# Fitting a helical minibinder to a DUF2958 protein

How does a helix settle against a surface that mixes negative charge with water-avoiding side chains? This site on a bacterial DUF2958 domain-containing protein presents glutamates, aromatic rings and exposed backbone close together, and each polar group that a binder covers must give up some of its water.

The target sequence is: MKLLSDEQAEKLPPLYATENIATKDKIVKIKFFTPDSNWTWYAVEYDKNEKIFFGFVNGHYPEWGYFSLEELEQIKGPLGLHIERDIHFKEQPFGQIKELQ

The 93-residue starting minibinder is: QLSEEELKEEIKELEEEFKKYYKKAEELIEELEEKGKKFDKEYVVKMLEKKRKRFEKAMKNKNLPYITKIRKARMYISLLKRIIRYLEFALSQ

Structure prediction before any mutation:
Amino acid sequence: MKLLSDEQAEKLPPLYATENIATKDKIVKIKFFTPDSNWTWYAVEYDKNEKIFFGFVNGHYPEWGYFSLEELEQIKGPLGLHIERDIHFKEQPFGQIKELQ
Amino acid sequence: QLSEEELKEEIKELEEEFKKYYKKAEELIEELEEKGKKFDKEYVVKMLEKKRKRFEKAMKNKNLPYITKIRKARMYISLLKRIIRYLEFALSQ
């Protein structure tokens, strides 16, 4: 399964488009996760040319920053499983994501 | 609002920061190899070199506004730090 479809990429605003929006109000459009560990990526913005997201990474250290599509496609968890896109995740404001509260 | 000189100083600090983290990534790769840890070295090295080349290209482009250089620098440093976290995790396993 493709980690990011063209249709999904079109739904993400370009990098810096949300810079004037408060962190809690930024709309997270896509969630990626490790099926064999506990890392998650919450994407808010995307650059189609560089294939780089801006969003929130909840891994060893929870932090806002940039992460690349190529990185997500290549990472394997401890059981050798690839990162997956959460098809049940509905876009919502960052501040409303209950699993991060 | 930052002056032109303040923007240039920020760019210089970001260049130093990138070099610092790039060197840290190289040291972690050497340590992983010395300890026989499993990781995708070929991929990591390719990713590091790609980010360094893109960072340098942006910093050398005299047609980019200073604020654009700062934004790109922060983006590539953020990506570099993510590779470092992966390497640190691999080392801890």

All structures and binding effects here are predicted by computation, not measured in a laboratory. Each design makes one mutation in the parent, meaning the best binder so far.

## 1. Arg85→Gln

Binder Arg85, on helix 3, rests against target Tyr61 and forms a salt bridge with target Glu63. Is Arg85→Gln predicted to outperform the starting design?

Yes, by a wide margin, and it becomes the parent. Gln85 nestles among target Trp39, Gly59, His60 and Tyr61, hydrogen bonding to the backbone of the last two. A shorter, neutral amide seems to fit these loops better than arginine does.

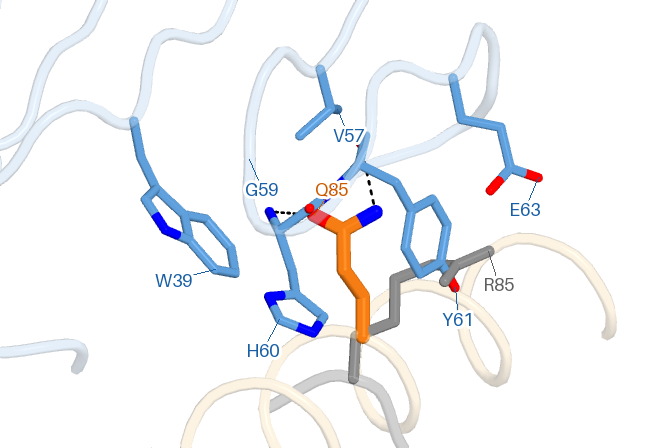
Arg85→Gln, with the old side chain gray, the new one orange and target residues, including Trp39, His60, Tyr61 and Glu63, blue. Each close-up shows one of several predicted models, with close polar atoms joined by dashes; a bond that most other predictions lack is treated as absent in the text.

## 2. Ser78→Asp

On helix 3, binder Ser78 touches target Tyr66 and hydrogen bonds to its backbone. Would Ser78→Asp be expected to bind less well than the parent?

Yes, far less well. Asp78 still touches the tyrosine, but loses the hydrogen bond and sits near target Glu63. The missing bond and repulsion between the acids probably both contribute.

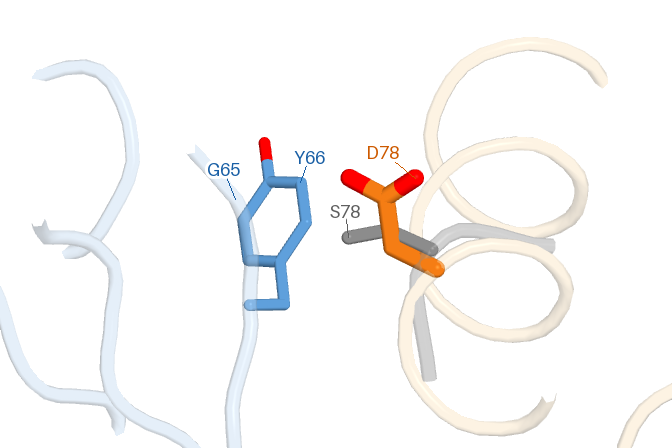
Ser78→Asp beside target Gly65 and Tyr66.

## 3. Ser78→Trp

The parent retains Ser78 and its bond to the backbone of target Tyr66. What is the predicted binding outcome of Ser78→Trp?

A large reduction. The modelled complex has no reliable arrangement, so new contacts cannot be described. The bulky indole may simply lack room so close to the target strand.

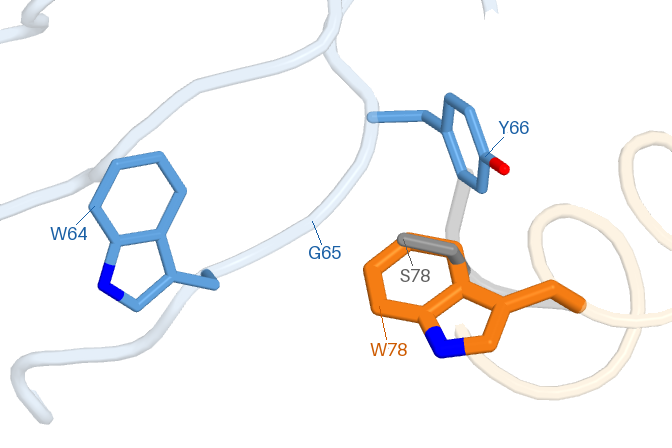
Ser78→Trp with target Trp64, Gly65 and Tyr66.

## 4. Tyr43→Phe

Binder Tyr43, on helix 2, leans on target Gln74. Does Tyr43→Phe outperform the parent in predicted binding?

Yes, and it is carried forward alongside Gln85. Phe43 lies against target Glu70, Glu71 and Gln74. Binder Ile83 and Tyr86 gain contacts with target Glu71 and Ile75 respectively, although binder Gln85 loses its bond to target His60. Without a hydroxyl to keep solvated, the ring may settle more fully against the target helix.

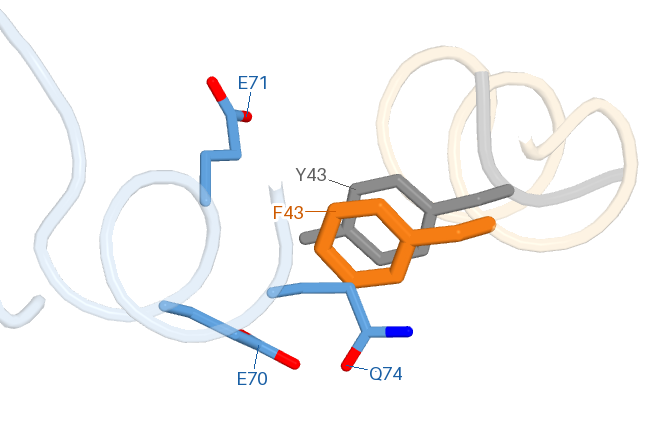
Tyr43→Phe alongside target Glu70, Glu71 and Gln74.

## 5. Asp40→Glu

Asp40, in a binder loop, hydrogen bonds to target Gln74. Would Asp40→Glu weaken the computed binding?

No, it stays about level, and the parent stands. The longer acid trades the hydrogen bond for contact with target Ile75, which binder Phe43 now reaches too. These changes may roughly cancel.

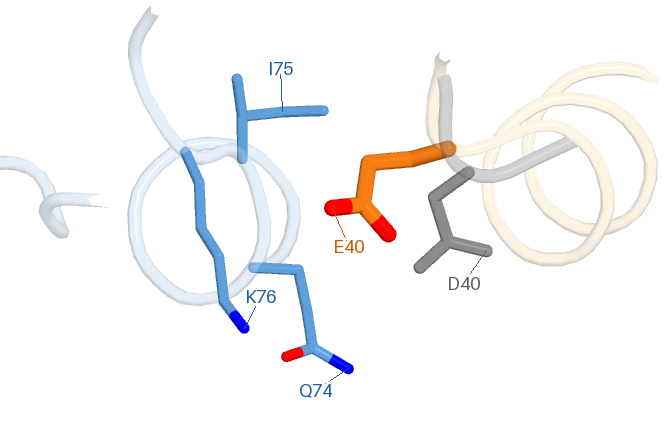
Asp40→Glu near target Gln74, Ile75 and Lys76.

## 6. Tyr86→Asp

Binder Tyr86, on helix 3, lies against target Ile75. What does Tyr86→Asp do to predicted binding?

It reduces it sharply. Asp86 finds no lasting partner. Binder Ser78 also loses its hydrogen bond, and binder Arg82 its packing against target Tyr66 and Phe67. Replacing a ring with a short acid beside a nonpolar residue appears to unsettle a longer stretch of the helix.

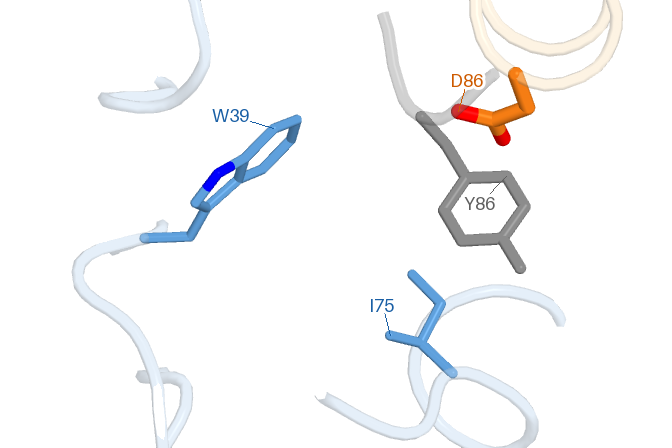
Tyr86→Asp with target Trp39 and Ile75.

## 7. Met47→Arg

On helix 2, binder Met47 contacts target Glu70 and Glu71. Is Met47→Arg expected to outperform the parent?

No, they perform alike. Arg47 forms a salt bridge with target Glu71, but binder Ile83, Tyr86 and Phe89 each lose a contact. Those losses may offset whatever the charge pair offers.

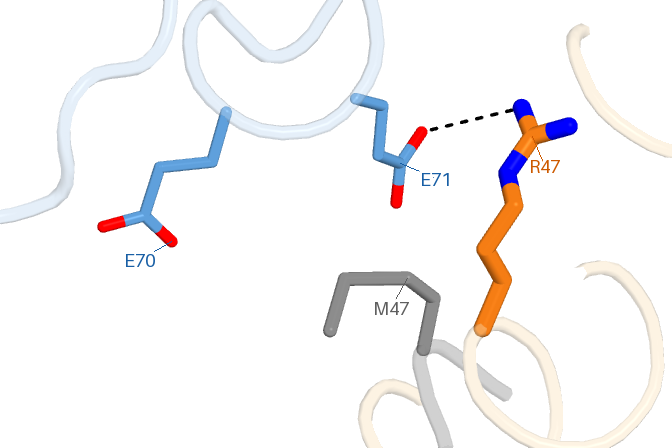
Met47→Arg beside target Glu70 and Glu71.

## 8. Gln85→Arg

Binder Gln85 sits among target Trp39, Gly59, His60 and Tyr61, bonded to the tyrosine's backbone. With binder Phe43 now present, would Gln85→Arg bind less well?

Yes, it is predicted to bind far less well. Arginine recovers its salt bridge with target Glu63, but of those loop residues it touches only Tyr61, without the backbone bond. A close fit to the loops appears to be worth more than the charge pair.

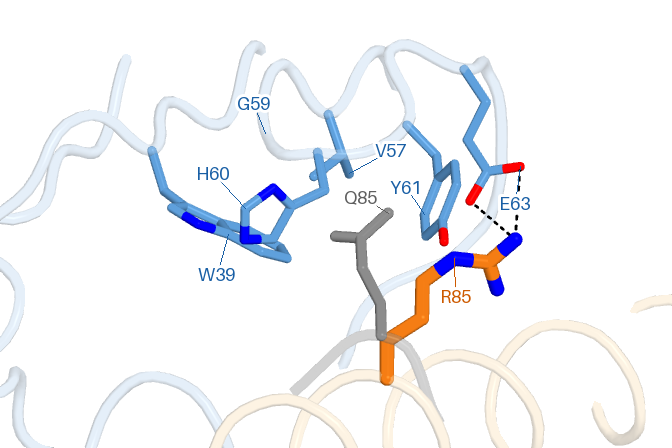
Gln85→Arg among target Trp39, Gly59, His60, Tyr61 and Glu63.

## 9. Arg54→Ala

Binder Arg54, on helix 2, makes a salt bridge with target Glu50. What is the computed outcome of Arg54→Ala?

No meaningful shift in binding. Ala54 makes no consistent contact, and the rest of the interface holds. The bridge probably adds little, as often happens when water competes for both charges.

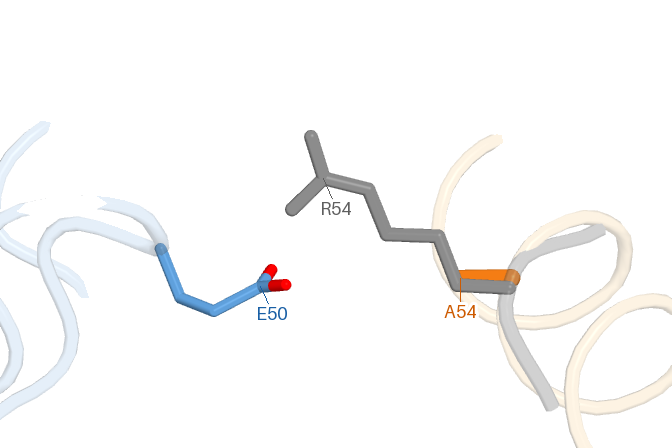
Arg54→Ala and target Glu50.

## 10. Tyr76→Phe

From helix 3, binder Tyr76 hydrogen bonds to target Glu50. Does Tyr76→Phe bind better than the parent?

No, the predictions are much the same. Phe76 has no persistent target partner, while binder Phe43 picks up target Ile75. The hydroxyl and its bond seem dispensable.

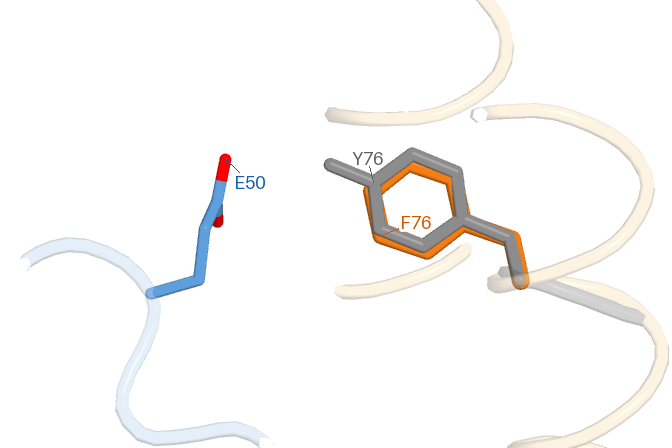
Tyr76→Phe with target Glu50.

## 11. Lys72→Met

Binder Lys72, on helix 3, pairs its charge with target Glu50. Would Lys72→Met bind less well than the parent?

No, it is predicted to bind about as well. Met72 only grazes target Tyr16, and target Glu50 loses both this salt bridge and its bond with binder Tyr76. Neither link appears to bear much load.

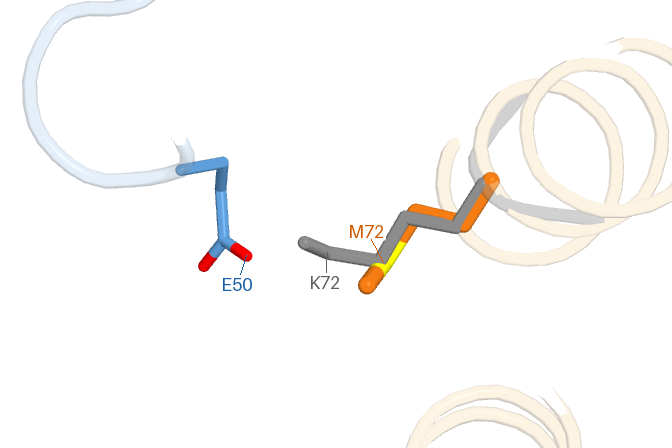
Lys72→Met shown with target Glu50.

## 12. Phe89→Tyr

Near the end of helix 3, binder Phe89 touches target Trp39, His60 and Pro78. How does Phe89→Tyr affect modelled binding?

It makes no real difference. Tyr89 keeps the first two contacts, loses the proline and hydrogen bonds to target Ser37. The new bond may do little more than replace one with water.

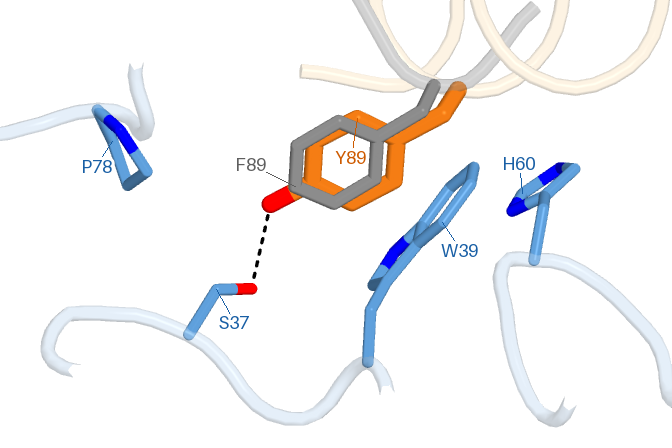
Phe89→Tyr among target Ser37, Trp39, His60 and Pro78.

## 13. Leu79→Met

Binder Leu79, midway along helix 3, fits against target Ile52, Tyr66 and Phe67. Is Leu79→Met predicted to outperform the parent?

No, it underperforms. Met79 exchanges target Phe67 for target Ser68, and binder Arg82 loses its packing and backbone hydrogen bond with target Tyr66. Branched leucine probably fills this hydrophobic patch better than a flexible, unbranched chain.

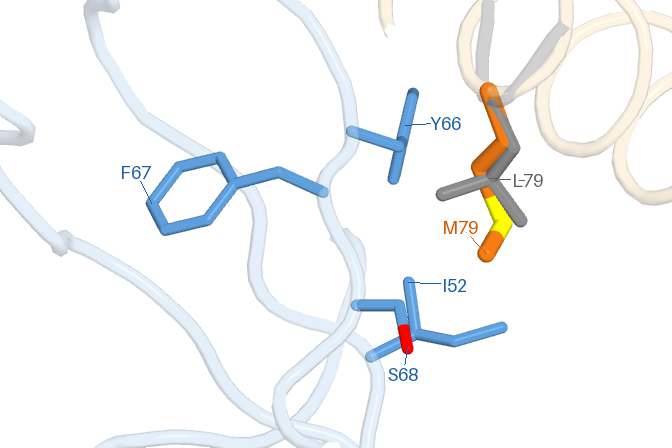
Leu79→Met with target Ile52, Tyr66, Phe67 and Ser68.

## 14. Phe89→Pro

The parent still has Phe89 against target Trp39, His60 and Pro78. Would Phe89→Pro lower the expected affinity?

No, it stays about the same. Pro89 touches only target His60, and binder Gln85 loses its backbone bond, but binder Tyr86 gains packing with target Trp39 and a hydrogen bond to target Trp41. These gains may compensate, and proline is probably less disruptive so near the end of the chain.

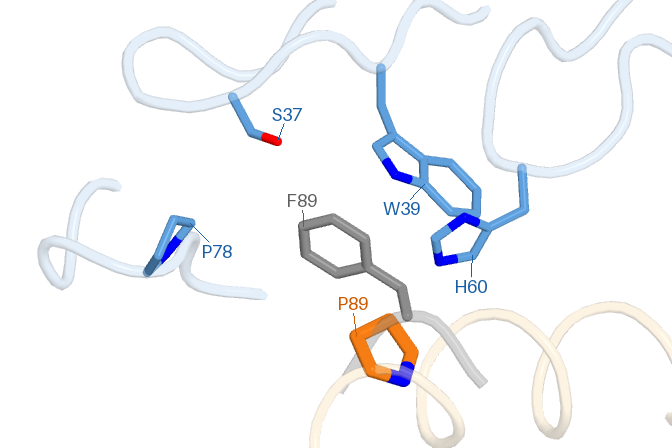
Phe89→Pro near target Ser37, Trp39, His60 and Pro78.

## 15. Arg54→Glu

Arg54→Glu reverses the charge of a binder residue paired with target Glu50. What is the predicted effect on binding?

No appreciable change. Glu54 lies near the target's acid, seemingly at little cost. Together with the alanine result, this suggests that charge hardly matters at this position.

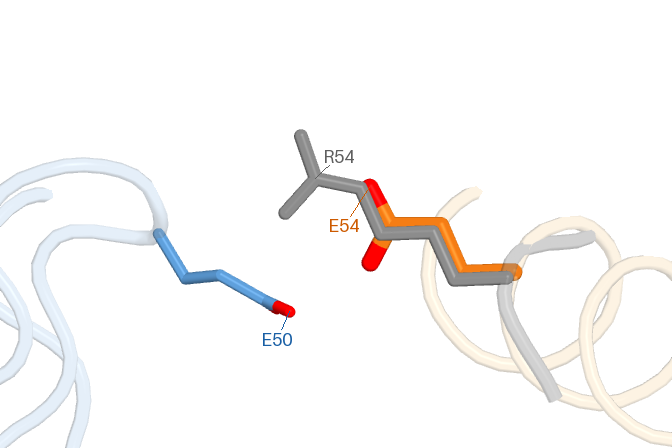
Arg54→Glu beside target Glu50.

## 16. Lys72→Asn

Binder Lys72 still forms its salt bridge with target Glu50. Does Lys72→Asn beat the parent in computed binding?

No, the two are comparable. Asn72 has no stable target contact, and binder Tyr76 again loses its hydrogen bond. As with methionine, the interface seems able to spare both interactions.

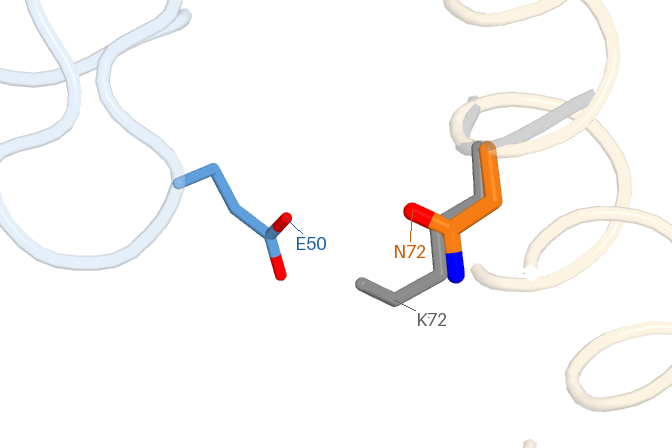
Lys72→Asn with target Glu50.

## 17. Phe43→Asn

Binder Phe43 spans target Glu70, Glu71 and Gln74. Would Phe43→Asn bind less well than the parent?

Yes, predicted binding is weaker. Asn43 touches and hydrogen bonds to target Gln74 but leaves both glutamates. Binder Lys51 shifts its salt bridge from target Glu71 to Glu70, and binder Ile83 loses its contact. Broad nonpolar coverage seems more useful here than a polar group, consistent with phenylalanine's advantage over tyrosine.

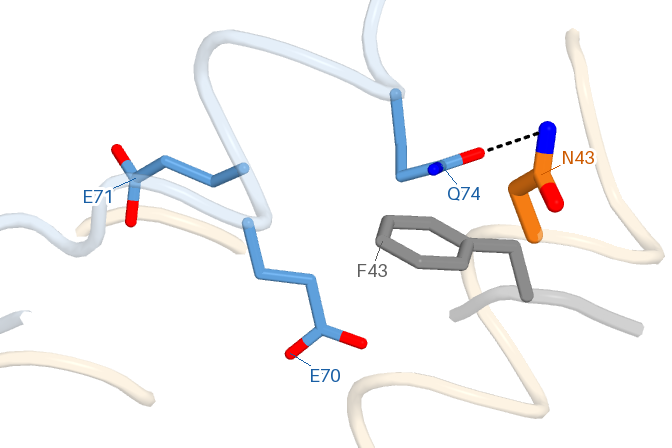
Phe43→Asn alongside target Glu70, Glu71 and Gln74.

## 18. Met75→Arg

Binder Met75, on helix 3, rests on target Ile52 and Tyr66. What is the modelled binding outcome of Met75→Arg?

No meaningful shift, so the parent stays. Arg75 keeps both contacts, touches target Leu15, hydrogen bonds to target Tyr16 and forms a salt bridge with target Glu50. The contacts do not explain why this brings no gain.

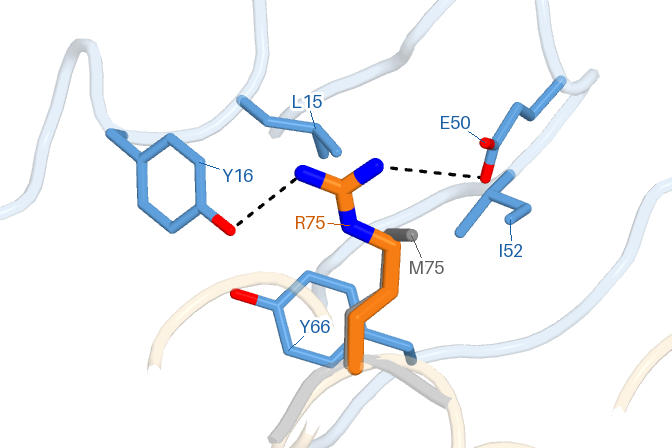
Met75→Arg among target Leu15, Tyr16, Glu50, Ile52 and Tyr66.

## Which design comes out best?

The best design carries Arg85→Gln and Tyr43→Phe. It is predicted to bind far better than the starting minibinder, and its interface is modelled with confidence.

Its sequence is: QLSEEELKEEIKELEEEFKKYYKKAEELIEELEEKGKKFDKEFVVKMLEKKRKRFEKAMKNKNLPYITKIRKARMYISLLKRIIQYLEFALSQ

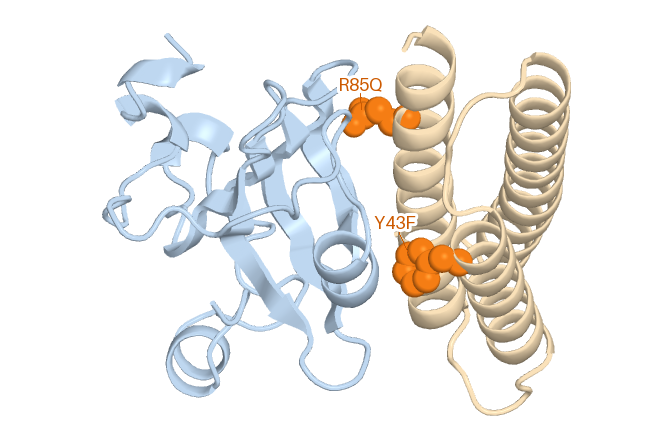
The whole final complex, with the target pale blue, the binder pale orange and binder Phe43 and Gln85 as orange spheres.

## What does this target want from a binder?

The predictions favor close packing and hydrogen bonds to the target's backbone, mainly from helix 3. Along the target strands, that means small, neutral Ser78 bonded to target Tyr66, and branched Leu79 against target Ile52, Tyr66 and Phe67. Binder Arg82 also bonds to this backbone, though no mutation tests it directly. Farther along, the predictions favor the amide of binder Gln85 in the target's loops and the ring of binder Tyr86 against target Ile75. On helix 2, they favor a nonpolar ring at position 43.

Binder positions 40, 47, 54, 72, 75, 76 and 89 tolerate the single mutations tried, and adding or removing a salt bridge with target Glu50 scarcely changes predicted binding. The predictions argue against aspartate or tryptophan at binder position 78, methionine at 79, arginine at 85, aspartate at 86 and asparagine at 43. Acidic as this site is, they reward a well-fitting side chain more than an added positive charge.